# Editing a minibinder against dihydropteroate synthase

A phenylalanine in a surface loop, followed closely by an aspartate and a pair of arginines, marks this site on dihydropteroate synthase from an unclassified Candidatus Omnitrophota bacterium. The structures and binding effects below were computed, so they are presumably reasonable guesses rather than measurements.

Target sequence: MRSGGLSGLKRQAFDLDLGGATLCLGRRTKLMGVLNVTPDSFSDGGLYLDTDAALRRALQMEEEGADILDIGGESSRPGARPVSVKEEIRRIRPVLKRLAKKIKIPISVDTYKYDVALAALDEGARIVNDIYALGFDRRMGKLIARYRAAVVLMHMRGNPETMQKNIPAQNVLKTIRDFLEKAAARARAAGIPPSRVILDPGFGFGKTAAQNLEILSHLDTFLELKQPLLVGLSRKSFIGDLLGRGVDARLTGSLAAAGVAIHRGAHLLRVHDVRAHRELCALTDAALDGEGTGK

Starting binder, 77 residues: MDAEEAAFRQYLRRLRRLAQLARRPPDDWEEAADQLHAEFYHIAREAMGHFDDFDDEMHERFMDAKDEFFDAWDRRR

Helix 2 of the binder lay against that phenylalanine, target F136, and the nearby Y112 and Y132, while helix 3 faced target D137, R138 and R139. Each variant was built on the running best, initially the starting binder, and compared with it. All edits refer to binder positions.

## 1. D34A/F51Y/D64G

D34 in helix 2 formed a salt bridge with target K86, and D64 in helix 3 formed one with target R138. F51 had no stable contact.

Predicted affinity decreased relative to the running best. Both bridges were lost, and Y51 found no partner. Removing an acid beside the arginine may have been costly, as may placing a flexible glycine within a helix.

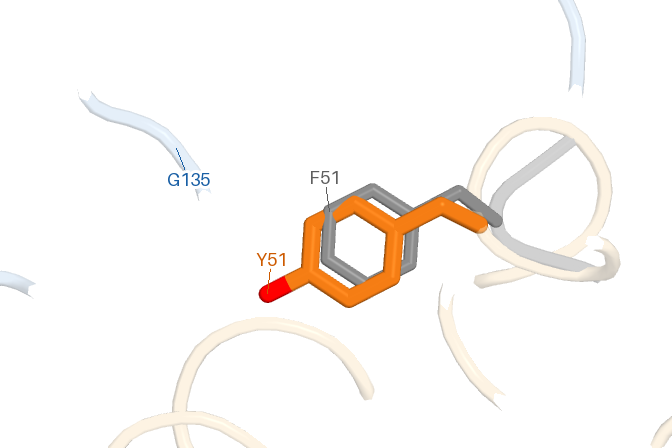
F51Y near target G135, with the old side chain in gray, the new one in orange and target residues in blue. In every panel, a dashed line is a polar contact in that particular model; the text follows the consensus of the predictions, so the two can differ.

## 2. D34E/E46V/G49P

All these edits fell in helix 2, where D34 paired with target K86, E46 grazed target N159, and G49 lay at the edge of the same loop.

Relative to the running best, the variant was predicted to bind worse. E34 touched target K86 without a salt bridge, V46 stayed peripheral, and P49 met target G158. Proline lacks a backbone amide hydrogen and may have strained the helix.

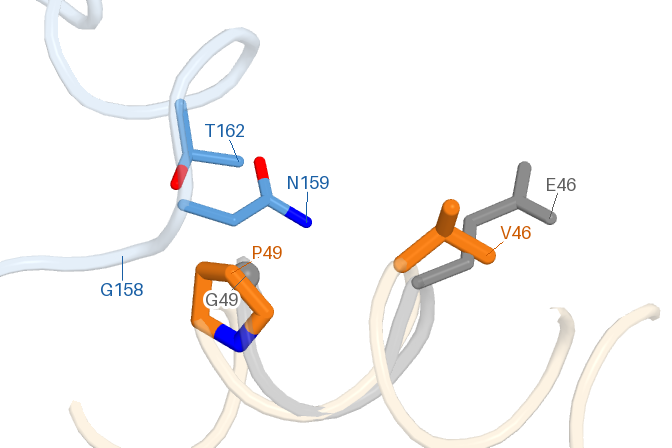
G49P and E46V beside target G158, N159 and T162.

## 3. M63W/F70Q

In helix 3, M63 rested against target R138, and F70 against target D137 and R139.

A large impairment of predicted binding followed. W63 spread across target G135 to R138, and Q70 hydrogen-bonded to target D137 and R139. These added contacts did not explain the result, although a small polar group may have been a poor substitute for the broad ring of F70.

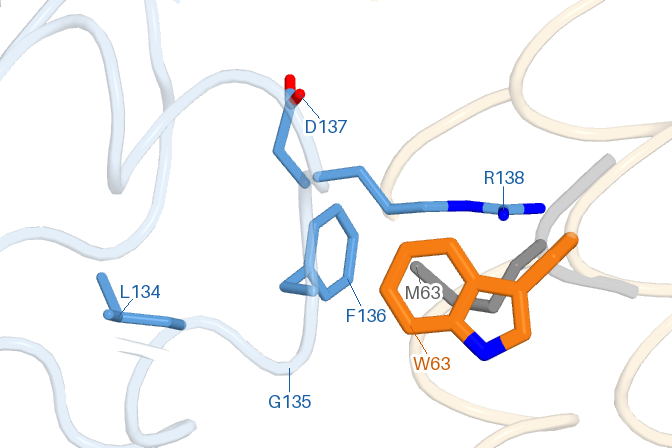
M63W beside target residues L134 to R138.

## 4. D34S/D52N/F70M

D34 bridged to target K86, D52 in helix 2 brushed target R157 and G158, and F70 covered target D137 and R139.

With these edits, the binder ranked far below the running best in predicted binding. S34 lost its partner, N52 remained marginal, and M70 reached only target D137. The repeated loss on replacing F70 suggested that its flat face suited the arginine.

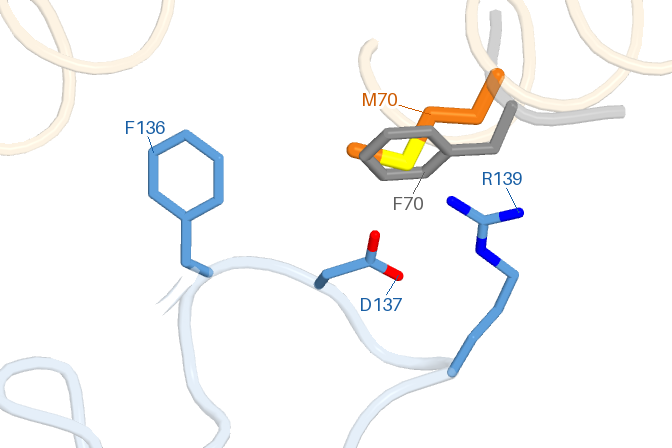
F70M beside target F136, D137 and R139.

## 5. Y41W/F70M/D74E

Y41 in helix 2 sat among target V85, Y112, K113 and F136. In helix 3, F70 lay on target D137 and R139, and D74 formed a salt bridge with the latter.

The variant was predicted to bind far worse. It could not be placed reliably on the target, so its contacts were unknown. Tryptophan may have crowded the tyrosine's niche, but F70M had already accompanied a large drop.

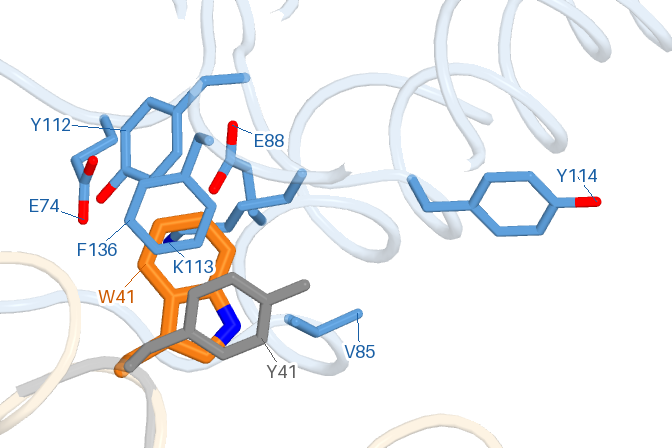
Y41W, laid onto the earlier design's pose, among target V85, Y112, K113 and F136.

## 6. E46A/M48R/D67N

E46 skimmed target N159, M48 in helix 2 nestled against target Y132 and F136, and D67 in helix 3 paired with target R138.

Predicted affinity fell sharply, and again no dependable binding arrangement emerged. Plausibly, arginine brought an unwelcome charge to an aromatic patch, while neutral asparagine gave up the attraction to target R138.

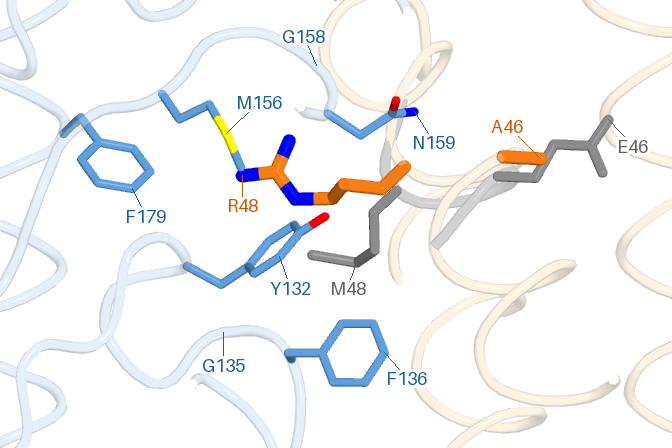
M48R and E46A near target Y132, F136 and N159.

## 7. A3P/A38V

Neither A3, at the start of helix 1, nor A38 in helix 2 touched the target consistently.

Relative to the running best, A3P/A38V was predicted to bind better, and both edits were carried forward. P3 stayed clear of the target, whereas V38 reached target V83 and S84. Binder H37 and Y41 gained contacts with target S84 and P82, respectively. The branched valine probably filled a gap, and the accompanying loss of the D34 bridge to target K86 suggested that this pairing was dispensable.

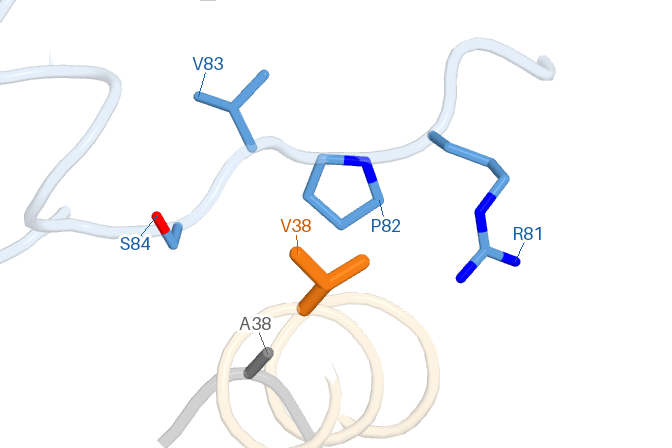
A38V beside target R81, P82, V83 and S84.

## 8. D34N/E39Q/Y41N

Within helix 2, D34 now only grazed target S84 and K86, and E39 had no regular partner. Y41 contacted target P82, V85, Y112, K113 and F136.

The modelled effect was a large impairment of binding. N34 touched target K86 and Q39 remained free, but N41 retained only target F136. A new bridge from binder R45 to target E161 did not compensate. Asparagine was probably too small and polar for the space the ring had filled.

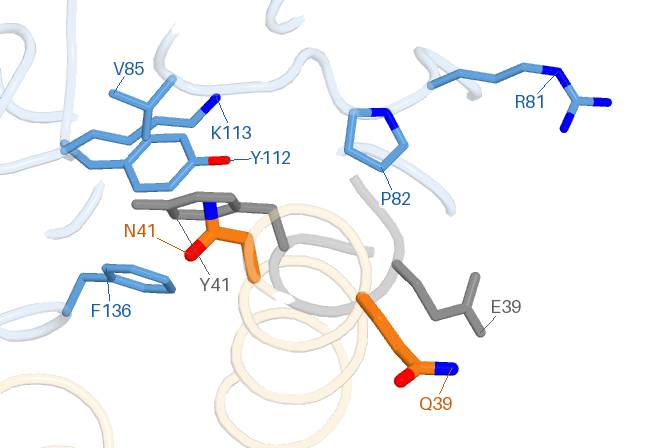
Y41N and E39Q near target R81, P82, Y112 and F136.

## 9. R45K/E60L/D74N

R45 in helix 2 formed a salt bridge with target E74, hydrogen-bonded to target Y112 and the A80 backbone, and leaned on target P82 and Y132. In helix 3, E60 and D74 paired with target R138 and R139, respectively.

With these edits, the binder ranked below the running best in predicted binding. K45 kept only packing against target P82 and Y112, and both helix 3 bridges disappeared, though binder D52 gained one with target R157. Lysine preserved the charge but apparently could not reproduce arginine's hydrogen bonding.

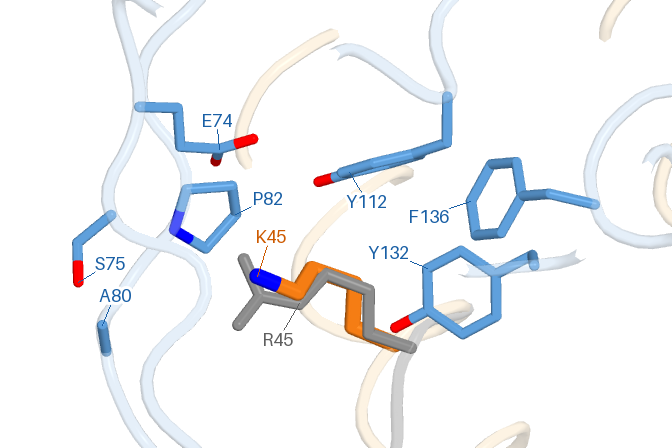
R45K among target E74, A80, P82, Y112 and Y132.

## 10. V38K/M48K/R77F

V38 lay against target V83 and S84, and M48 against target Y132 and F136. The binder's terminal R77 formed a salt bridge with target D115.

The variant was predicted to bind far worse, with no trustworthy placement on the target. Both lysines put charge where nonpolar side chains had fitted, echoing M48R, and phenylalanine could not supply the terminal bridge. Any of these changes may have contributed.

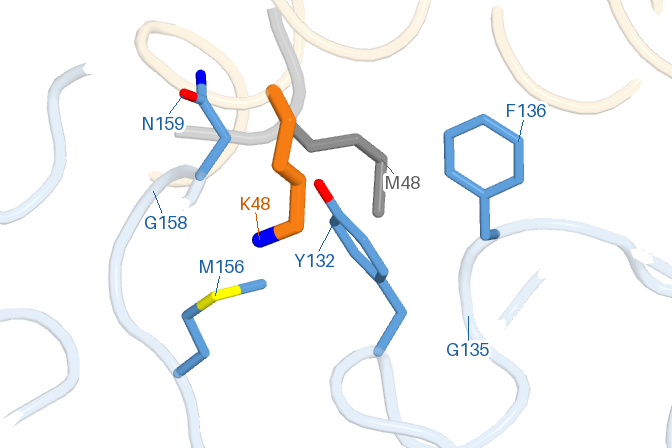
M48K near target Y132, G135 and F136.

## 11. E60D/F70R/D74M

Along helix 3, E60 paired with target R138, and F70 covered target D137 and R139. D74 bridged to target R139 while lying near the like-charged target D115.

Predicted affinity decreased relative to the running best. The shorter D60 and the uncharged M74 both lost contact. R70 gained a salt bridge with target D137 but sat close to target R139, where repulsion may have offset the benefit.

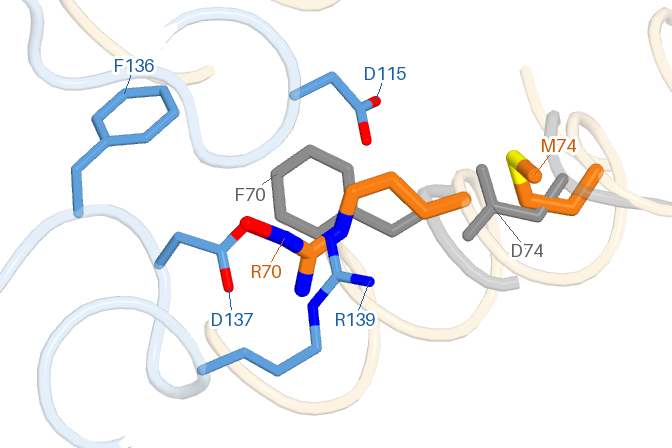
F70R and D74M near target D115, D137 and R139.

## 12. H37E/G49Q/D52A

In helix 2, H37 rested on target S84 and V85, G49 brushed target G158 and N159, and D52 had no lasting contact.

Relative to the running best, the variant was predicted to bind better, and it became the new running best. E37 kept the packing and added a hydrogen bond to the target V85 backbone. Q49 formed a backbone hydrogen bond with target N159, A52 skimmed target M156 to G158, and binder D56 paired with target K182. The new bonds, or the greater helix propensity of glutamine and alanine, may have helped.

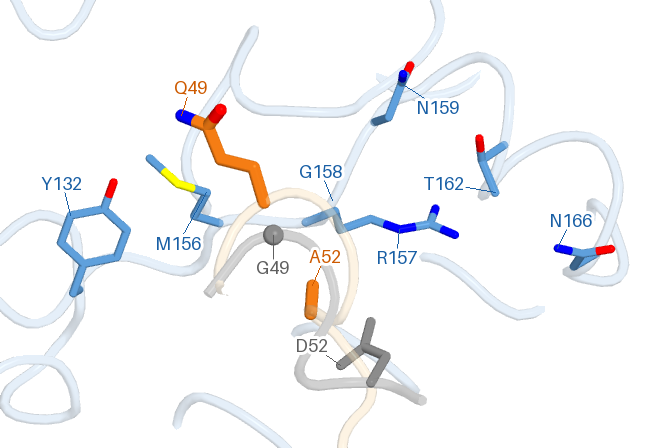
G49Q and D52A beside target residues M156 to N159.

## 13. D34S/M48V/R77H

D34 lay at the fringe of target S84 and K86, M48 met target Y132 and F136, and binder R77 paired with target D115.

The computed consequence for binding was impairment. V48 still touched both aromatic rings, but S34 and H77 had no stable partners, and Q49 exchanged its backbone bond for a hydrogen bond to target Y132. The lost terminal bridge, or a poorer fit of the short valine, could have been responsible.

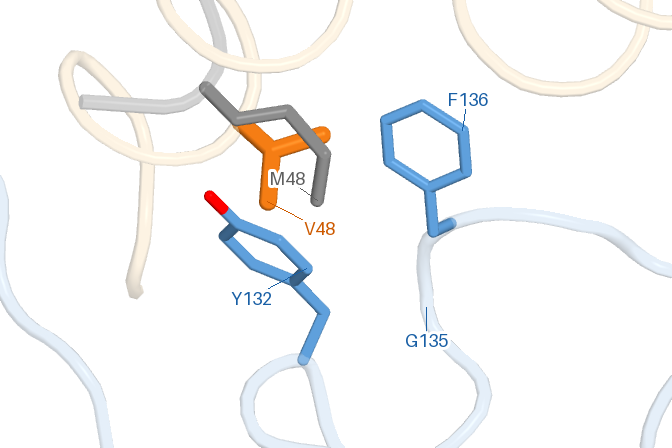
M48V beside target Y132, G135 and F136.

## 14. V38A/D67E/R77K

V38 covered target P82, V83 and S84. Binder D67 and R77 formed salt bridges with target R138 and D115, respectively.

With these edits, the binder ranked below the running best in predicted binding. E67 and K77 preserved their bridges, whereas A38 hardly reached the loop. This pointed to lost packing at position 38 and agreed with variant 7, although neither variant changed that position alone.

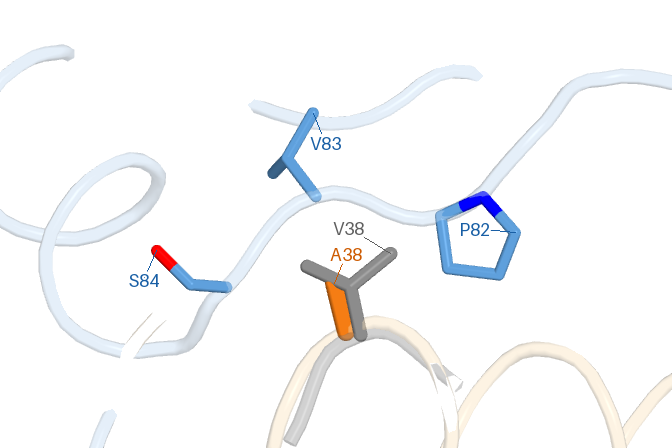
V38A beside target P82, V83 and S84.

## 15. D34E/A44G/M63W

D34 grazed target S84 and K86, A44 in helix 2 touched target F136, and M63 lay along target G135 to R138.

The variant was predicted to bind better, and its edits were retained. E34 hydrogen-bonded to target S84, while G44 largely withdrew from target F136. W63 hydrogen-bonded to the target G135 backbone and lay against target R138 and R186, plausibly because an indole suits arginine side chains. D34E and M63W had each appeared in a losing variant, so their value may have depended on context, or their companion edits caused those losses.

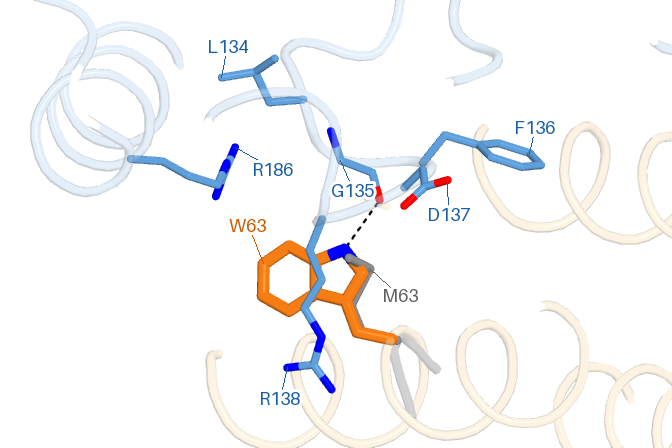
M63W near target G135, R138 and R186.

## 16. Y41I/H59Y

Y41 occupied its niche among target P82, V85, Y112, K113 and F136. H59 in helix 3 had no consistent contact.

Predicted affinity decreased relative to the running best. Y59 reached target G135 and R186, but I41 lost target V85 and F136, and binder F40 also came away from target F136. A hydrophobic side chain alone seemed insufficient without the reach of tyrosine.

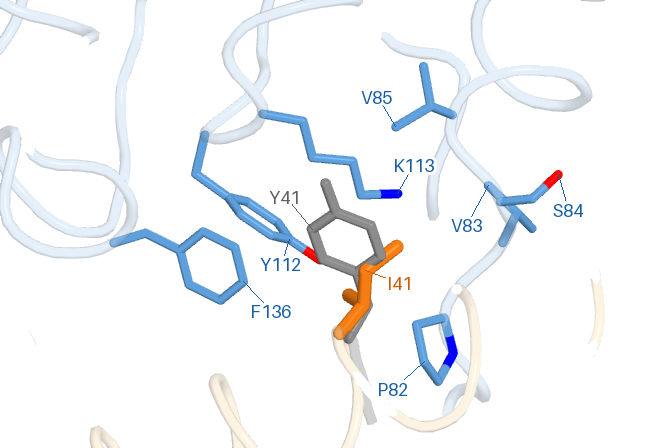
Y41I among target P82, V85, Y112, K113 and F136.

## 17. E4L/A52R/K66E

E4 in helix 1 paired with target K165, and A52 touched target F179. K66 in helix 3 hydrogen-bonded to the backbone of target G135 and F136.

Relative to the running best, the variant was predicted to bind worse. R52 gained hydrogen bonds to the backbone of target I131, M154 and M156, but L4 lost contact and E66 merely rested on target F136. Glutamate cannot donate hydrogen bonds as lysine does, which may have outweighed the gains.

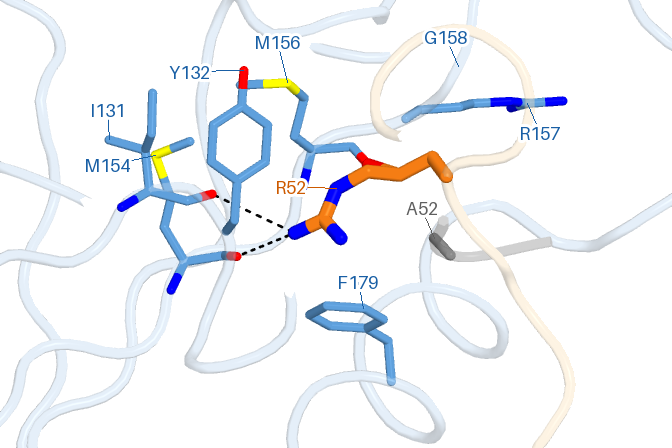
A52R near target I131, M154, M156 and F179.

## The final design and the target's preferences

The best design overall was variant 15, carrying A3P/D34E/H37E/A38V/A44G/G49Q/D52A/M63W. It was predicted to bind far better than the starting binder, with a confidently modelled interface.

Final binder: MDPEEAAFRQYLRRLRRLAQLARRPPDDWEEAAEQLEVEFYHIGREAMQHFADFDDEMHERFWDAKDEFFDAWDRRR

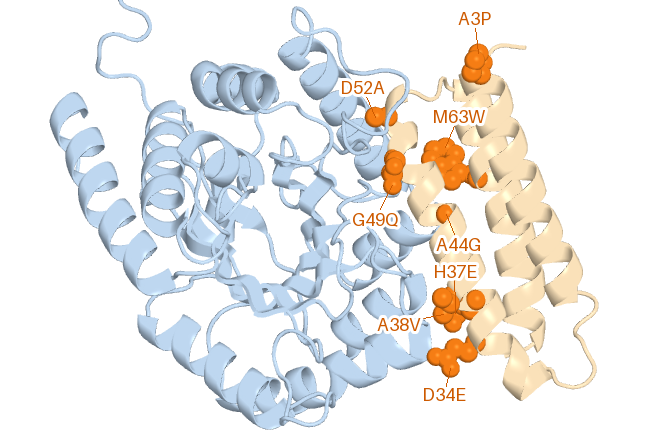
The final complex, with the target in pale blue, the binder in pale orange and side chains that differ from the start as orange spheres.

Because edits came in groups, preferences at single positions remained inferences. On helix 2, the predictions favored valine at 38 against target P82 to S84, tyrosine at 41 spanning target V85, Y112 and F136, arginine at 45 for target E74, and methionine at 48 against target Y132 and F136. Glutamates at 34 and 37 suited target S84 and the V85 backbone.

On helix 3, they favored acids at 60, 64 and 67 around target R138 and at 74 beside target R139, with phenylalanine at 70 over target D137 and R139. Tryptophan at 63 and lysine at 66 supplied hydrogen bonds to the target backbone around G135, and binder R77 paired with target D115.

The changes to avoid, on these predictions, were replacing Y41 or F70, putting positive charge at 38 or 48, placing proline at 49, and removing the acids facing the target's arginines. New polar contacts were not enough when they came at the expense of established packing and charge pairing.